The target is a UBP-type domain-containing protein, or possibly one domain of it: MPKKDQQDQCEHISQADLEKSGNTEGCEECEKTGSDWVHLRLCLTCGHVGCCDASRNKHGTKHFKNTMHPAIRSFEPGESWKWCFVDEIFVE

The starting binder is an antibody Fv: VH: EVQLVQSGAEVKKPGASVKVSCKASGYTLTSYAMHWVRQAPGQGLEWIGGINPKYGPTIYRRKFQGRVTMTADTSTSTVYMELSSLRSEDTAVYYCARNEHTNPAYWGQGTLVTVSS VL: DVQVTQSPSSLSASVGDRVTITCRSSQSLYDSEQIYELSWYLHKPGKAPQLLIYEGSNRFSGVPDRFSGSGSGTDFTLTISSLQPEDFATYYCMQNYTAKPTFGQGTKVEIK

Modelled complex:
Amino acid sequence: MPKKDQQDQCEHISQADLEKSGNTEGCEECEKTGSDWVHLRLCLTCGHVGCCDASRNKHGTKHFKNTMHPAIRSFEPGESWKWCFVDEIFVE
Amino acid sequence: EVQLVQSGAEVKKPGASVKVSCKASGYTLTSYAMHWVRQAPGQGLEWIGGINPKYGPTIYRRKFQGRVTMTADTSTSTVYMELSSLRSEDTAVYYCARNEHTNPAYWGQGTLVTVSS
Amino acid sequence: DVQVTQSPSSLSASVGDRVTITCRSSQSLYDSEQIYELSWYLHKPGKAPQLLIYEGSNRFSGVPDRFSGSGSGTDFTLTISSLQPEDFATYYCMQNYTAKPTFGQGTKVEIK
């Protein structure tokens, strides 16, 4: 059951462009090197598509560390969750 | 030619606040995060926090949470760090540094802040 | 917070010497078996710090090849293969495995 008060406490997600388009179909960095990924994440700030933390290269998290762009959403079909690296919360 | 030019030295009394500026040139300020790091006399380097200059998100080391505020003015390509409720142990050289490869990589010249009664 | 601890705290060396500095993390910095979120800096009084090594072993732009980094897990090493006069400084490791980087306490390399 979602916690209503906690869902509204993340300004980074509430102010994000939730319709942000991905810049690439796959993980941007992995496509350049021919590397594999498990799942994809979309940066809601700039549209960077990076691989998840279950992937070998973890480009989604590395993008956050590089840019401090705070919020991502899943870039997998049928998934709508978002994550904020700054506040460390999931939002459905 | 990335350059970060910081404001000049400051002398403050305990309990006051200081605001250090860091003017960026040679790149687009909003394309990279900015770190703040300090070194107290006789001590090592200490990371304070970081800011995304485009959107304003900040992350602070816990010991500074509640006393530090980092802001950016994109129109002047300048980032600021304000530290309040100053104590003598806040005497240090304060550096801004632009992020690269997840690291503070390109550094300002440093700003000495002295807190003395 | 993840802590990193350097050894030694200081050392004396001559020009031409091989110098080794170690850095140990309070927890494994496991980020897959391939990526080490540990970097090395050089710092001289009155100067800004300089990034030498990132991601455990990659030399930053303009850094001479006498500087090398190695290690994994919790144990990391900076090696200067042939010490030069400009290398007398304090060296710091830094972890950025977490979102809040942490520096080691420093290793001062002094002229013998």

The site centers on a helical stretch of the target carrying Lys62, Phe64, Lys65 and Asn66, and the following loop with Met68, His69 and Pro70. Antibody residues take the prefix H: (heavy) or L: (light), target residues have none, and numbering runs sequentially along each chain. Every structure and outcome here is computed, with no binding measured. Each variant is built on and compared with the current lead, initially the starting Fv.

What does L:E37D do in CDR-L1? Predicted affinity stays about level, and the mutation is not kept. The glutamate only grazes Lys65, while the shorter aspartate forms a salt bridge with it. The charge pair may do little more than repay the cost of shedding water.

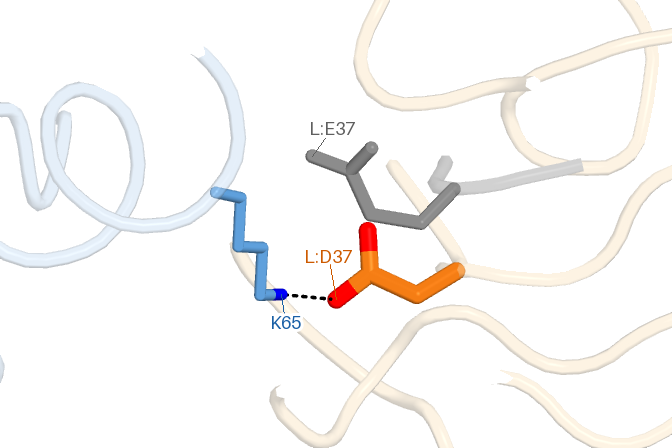
L:E37D beside target Lys65, with the old side chain in gray, the new one in orange and the target's residues in blue. These views use one predicted model apiece and draw its polar contacts as dashes; a bond that most other predictions lack is treated as absent in the text.

How does H:N99L fare in CDR-H3? Predicted affinity falls, so the asparagine stays. H:Asn99 hydrogen-bonds to the backbone of Lys65 and Asn66, which a leucine side chain cannot do. That is a plausible cause, though the variant has no reliable modelled pose to inspect.

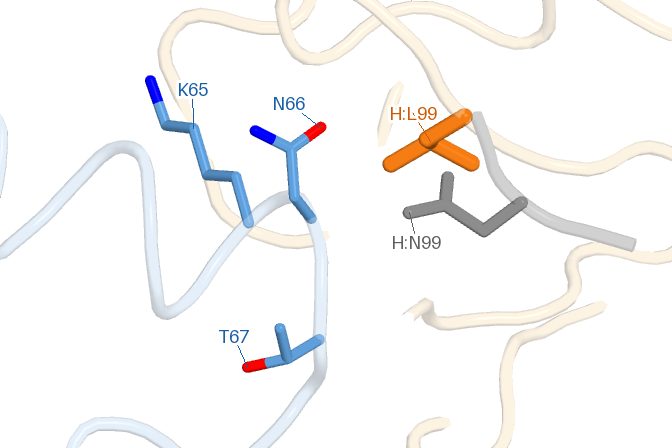
H:N99L with target Lys65, Asn66 and Thr67.

What about L:D31F, in CDR-L1? The predicted effect is positive, and this becomes the current lead. The aspartate rests against Lys58 alone. Phenylalanine also reaches Thr61, Lys62 and Lys65, and its backbone hydrogen-bonds to Lys58. Lysines have long hydrocarbon stems, and covering them with a ring may outweigh the loss of a backbone bond from H:Thr102 to Asn66.

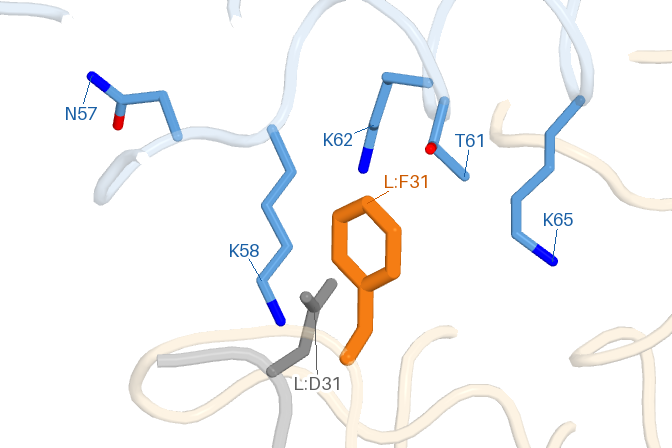
L:D31F with target Lys58, Thr61, Lys62 and Lys65.

What happens with H:T102G + L:I35E + L:E37D? Predicted affinity rises sharply, and all three are carried forward. In CDR-H3, glycine replaces threonine's packing against Lys65 with a hydrogen bond between the two backbones, and neighboring H:His101 gains one to Asn66. L:Asp37 forms its salt bridge to Lys65, while L:Glu35 brushes Lys62 where isoleucine had no lasting contact. A few polar contacts elsewhere in the light chain disappear. Glycine may let the loop settle closer to the helix, but its contribution is not isolated.

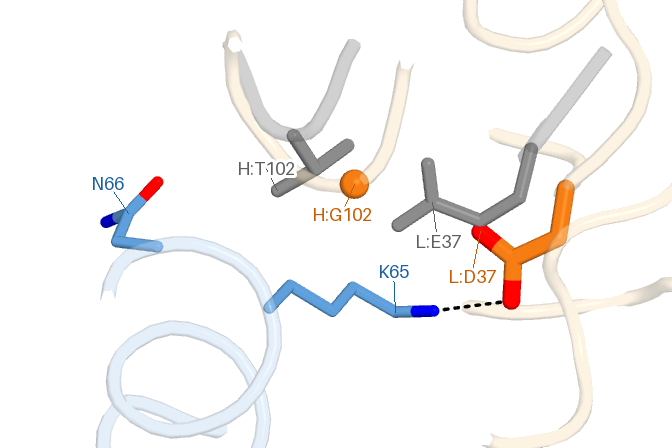
H:T102G and L:E37D with target Lys65 and Asn66.

How does L:F31L compare? The predicted effect is neutral, and phenylalanine remains. Of the ring's four packing partners, leucine keeps only Lys62. New polar contacts may compensate: its backbone bonds to Lys58, and L:Ser32 and L:Glu35 both engage Lys62.

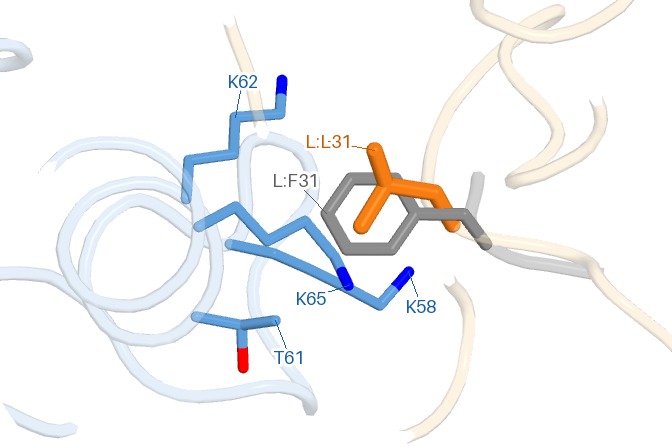
L:F31L with target Lys58, Thr61, Lys62 and Lys65.

Over in CDR-H2, what comes of H:Y55W? Predicted affinity hardly moves, leaving the current lead in place. Tryptophan lies against Thr45, Cys46 and His69 just as tyrosine does, so the larger ring finds no new partner.

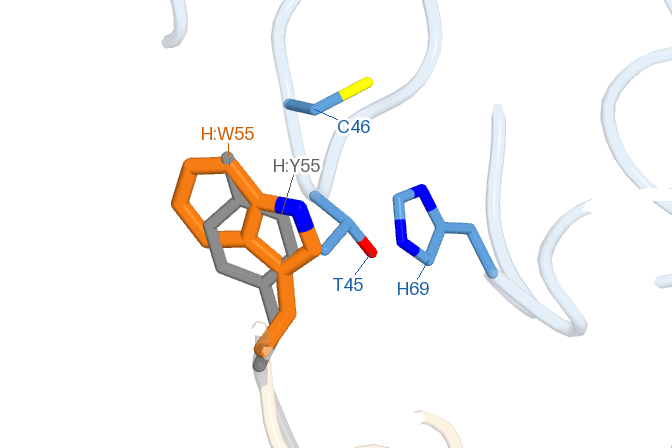
H:Y55W with target Thr45, Cys46 and His69.

And H:P57Y, in the same loop? The predicted effect is negative, and proline is retained. Tyrosine keeps the contact with Pro70 and adds Thr45, but packing against Thr67, Lys58 and Val86 is lost elsewhere. The bulky ring may shift how the antibody sits, at a cost that new light-chain polar contacts do not cover.

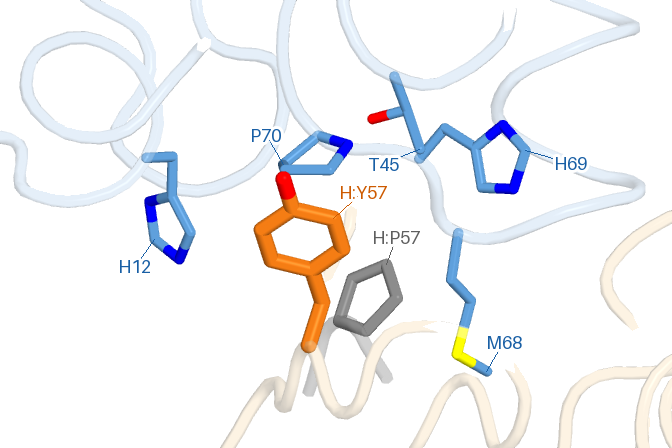
H:P57Y with target residues including Thr45, His69 and Pro70.

What does H:H35Y + H:N52I + H:I59W do around Met68? Predicted affinity falls steeply, and the variant is dropped. In CDR-H1, tyrosine only skims Met68, where histidine sat against it. In CDR-H2, isoleucine contacts Met68 and His69 but lacks asparagine's bond to the Thr67 backbone, and tryptophan gives up Phe64. H:Asn99 also loses both its bonds to the target backbone. Crowding by the larger rings is a possible cause, though no single mutation can be blamed.

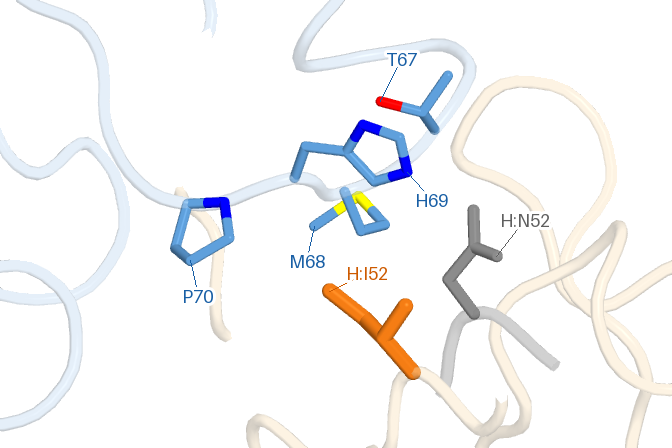
H:N52I with target Thr67, Met68, His69 and Pro70.

Where does H:P57L land? Predicted affinity is about the same, so the current lead stands. Leucine trades Pro70 for Thr45 and His69, and H:Asn52 gains a hydrogen bond to His69. Proline thus seems replaceable, which suggests that tyrosine's problem is size or shape.

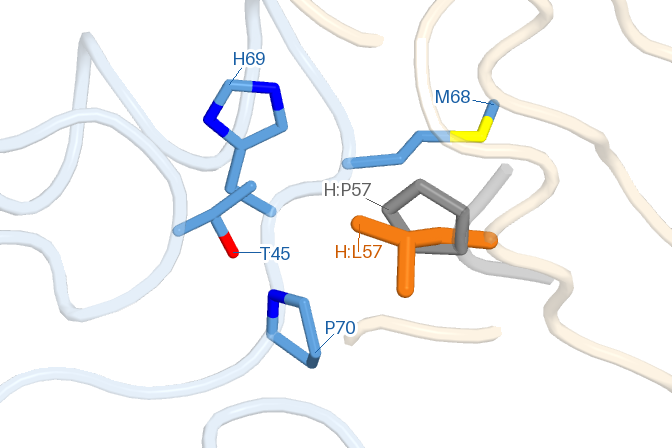
H:P57L with target Thr45, Met68, His69 and Pro70.

What follows from H:Y55H + H:G102R + L:D37M? Predicted affinity falls, and none is kept. Histidine holds Thr45 but lets go of Cys46 and His69. Arginine lies along Lys62 and Lys65 without glycine's backbone bond, and the link from H:His101 to Asn66 goes too. Methionine touches Lys65 but cannot pair with its charge. Any of these losses could contribute.

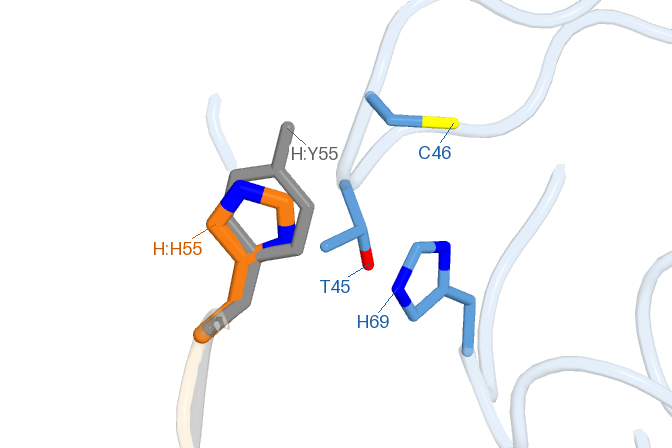
H:Y55H with target Thr45, Cys46 and His69.

How about H:I51S + L:F31Y + L:T98K? The predicted effect is strongly negative, and the variant is set aside. The contacts do not explain such a drop. H:51 in CDR-H2 and L:98 in CDR-L3 stay at the fringes of Met68 and Glu88, respectively, while tyrosine loses Lys65 but bonds to the Lys58 backbone. One possibility is that H:Ile51 supports its loop from within.

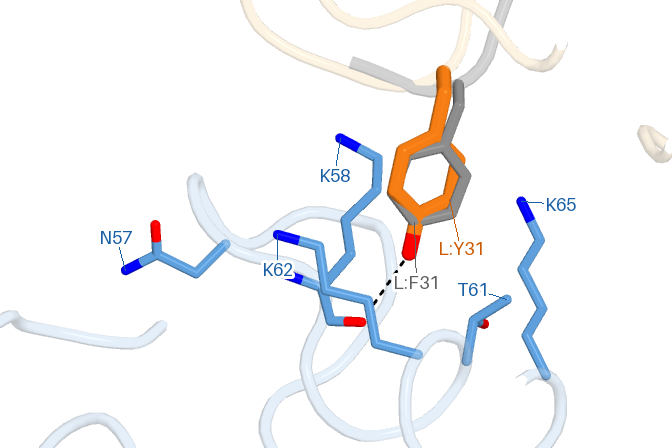
L:F31Y with target Asn57, Lys58, Thr61, Lys62 and Lys65.

What is the effect of H:Y55L + H:I59D + L:D37T? Predicted affinity falls a long way, and the current lead is unchanged. Leucine loses Cys46, and threonine has only a faint contact with Lys65 in place of the salt bridge. H:Ile59 spans Phe64, Met68 and Val86, whereas aspartate reaches only Val86. A charge beside that hydrophobic patch is probably costly, although the three effects cannot be separated.

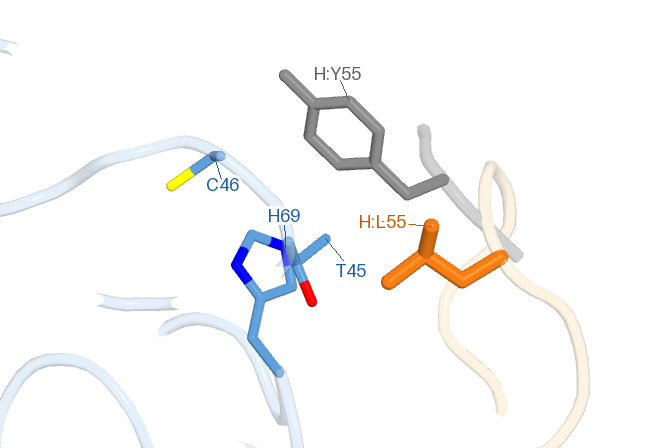
H:Y55L with target Thr45, Cys46 and His69.

What does H:N52D do in CDR-H2? Predicted affinity rises, making this the current lead. Asparagine bonds to the Thr67 backbone and leans on Thr67 and His69. Aspartate leaves Thr67, stays against His69 and now hydrogen-bonds to it. A carboxylate is a strong acceptor for a histidine NH, which may make this the better pairing with no added bulk.

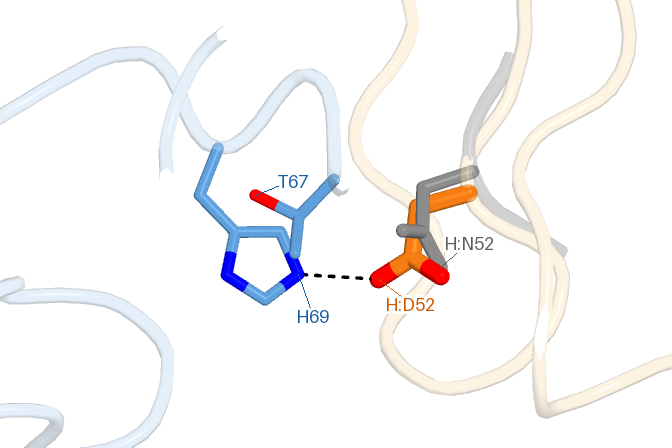
H:N52D with target Thr67 and His69.

How does the light chain take L:F31N + L:D37Y + L:T98R? The net predicted effect is neutral, and the set is not adopted. Asparagine exchanges the ring's broad packing for a backbone bond to Lys58, and tyrosine rests on Lys65 without a salt bridge. Arginine, however, forms a salt bridge with Glu88, which threonine scarcely reached, and its backbone bonds to Lys65. Gains and losses may cancel.

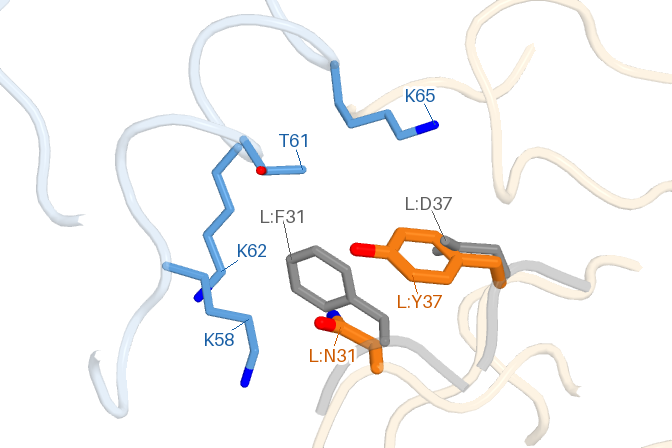
L:F31N and L:D37Y with target Lys58, Thr61, Lys62 and Lys65.

What about L:D37Q? Predicted affinity holds steady, and aspartate stays. Glutamine loses the salt bridge and only just reaches Lys65, but the backbone of L:Tyr97 picks up a hydrogen bond to that lysine, perhaps making up the difference.

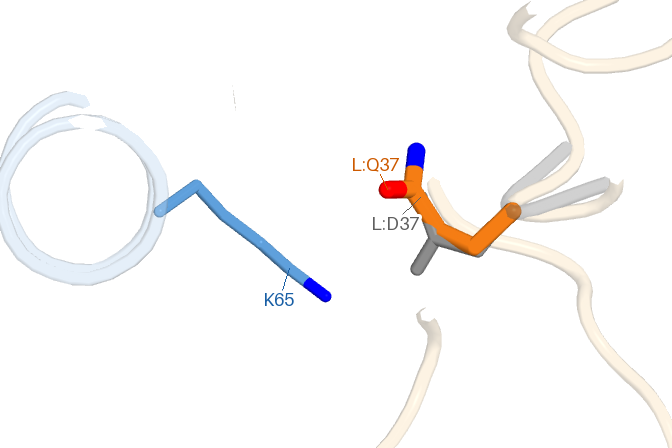
L:D37Q with target Lys65.

What does L:F31Y do alone? There is little change in predicted affinity, so phenylalanine is kept. Tyrosine covers Lys58, Thr61 and Lys62 but misses Lys65. The steep fall with H:I51S + L:F31Y + L:T98K therefore probably stems from the other mutations or from the combination.

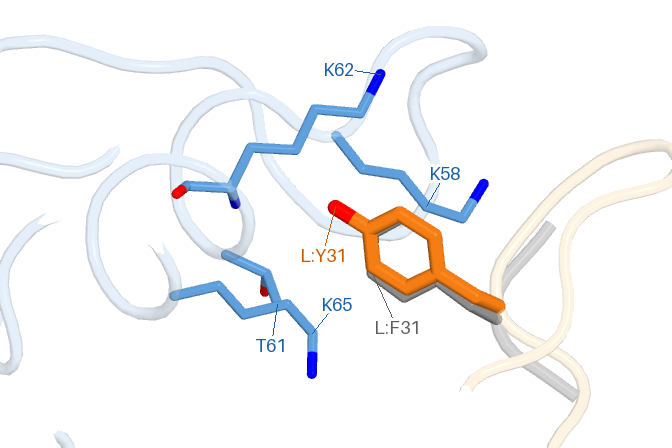
L:F31Y with target Lys58, Thr61, Lys62 and Lys65.

And L:D37G? The predicted effect is neutral, and the current lead remains. Glycine makes no lasting contact with the target, and L:Tyr97 again bonds to Lys65 through its backbone. Since even removing the side chain is tolerated, the salt bridge seems to add little.

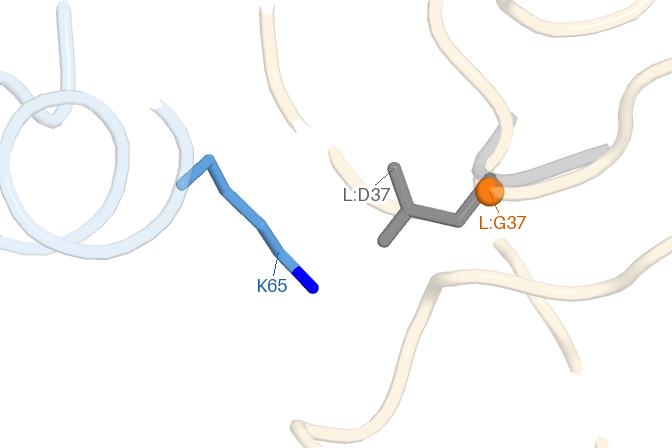
L:D37G with target Lys65.

The best design overall carries H:N52D + H:T102G + L:D31F + L:I35E + L:E37D. Its interface is modelled with confidence, and its predicted affinity is far above that of the start.

Its sequence is: VH: EVQLVQSGAEVKKPGASVKVSCKASGYTLTSYAMHWVRQAPGQGLEWIGGIDPKYGPTIYRRKFQGRVTMTADTSTSTVYMELSSLRSEDTAVYYCARNEHGNPAYWGQGTLVTVSS VL: DVQVTQSPSSLSASVGDRVTITCRSSQSLYFSEQEYDLSWYLHKPGKAPQLLIYEGSNRFSGVPDRFSGSGSGTDFTLTISSLQPEDFATYYCMQNYTAKPTFGQGTKVEIK

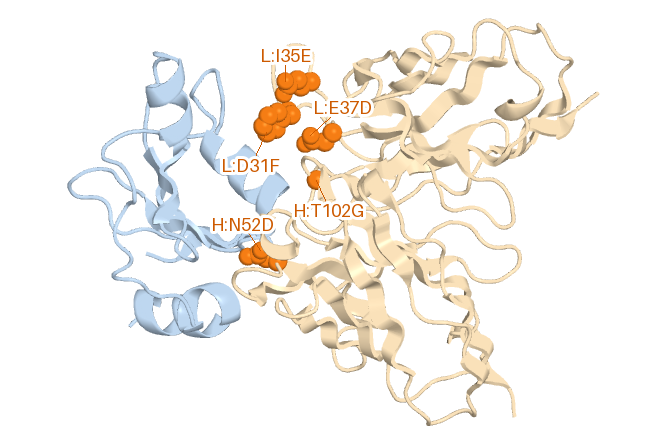
The final complex, with the target in pale blue, the binder in pale orange and the side chains that differ from the start as orange spheres.

So what does this target want from a binder? Along the helix, the predictions favor hydrogen bonds to Lys65 and Asn66, supplied by H:Asn99, H:His101 and the backbone of H:Gly102, although glycine's benefit appears only alongside other mutations. At L:31 they favor an aromatic or hydrophobic side chain against the lysine stems, with phenylalanine, tyrosine and leucine about equal. L:37 is permissive, despite its conspicuous salt bridge.

Around the target's loops, the predictions favor aspartate at H:52 to pair with His69. They are also consistent with a large aromatic at H:55 over Thr45, Cys46 and His69, and a medium-sized hydrophobic residue at H:59 against Phe64, Met68 and Val86, though departures from those types appear only in combinations. They argue against leucine at H:99, tyrosine at H:57 and the combination H:I51S + L:F31Y + L:T98K, as well as sets of mutations that bring bulky rings or a negative charge to H:59 and the patch around Met68.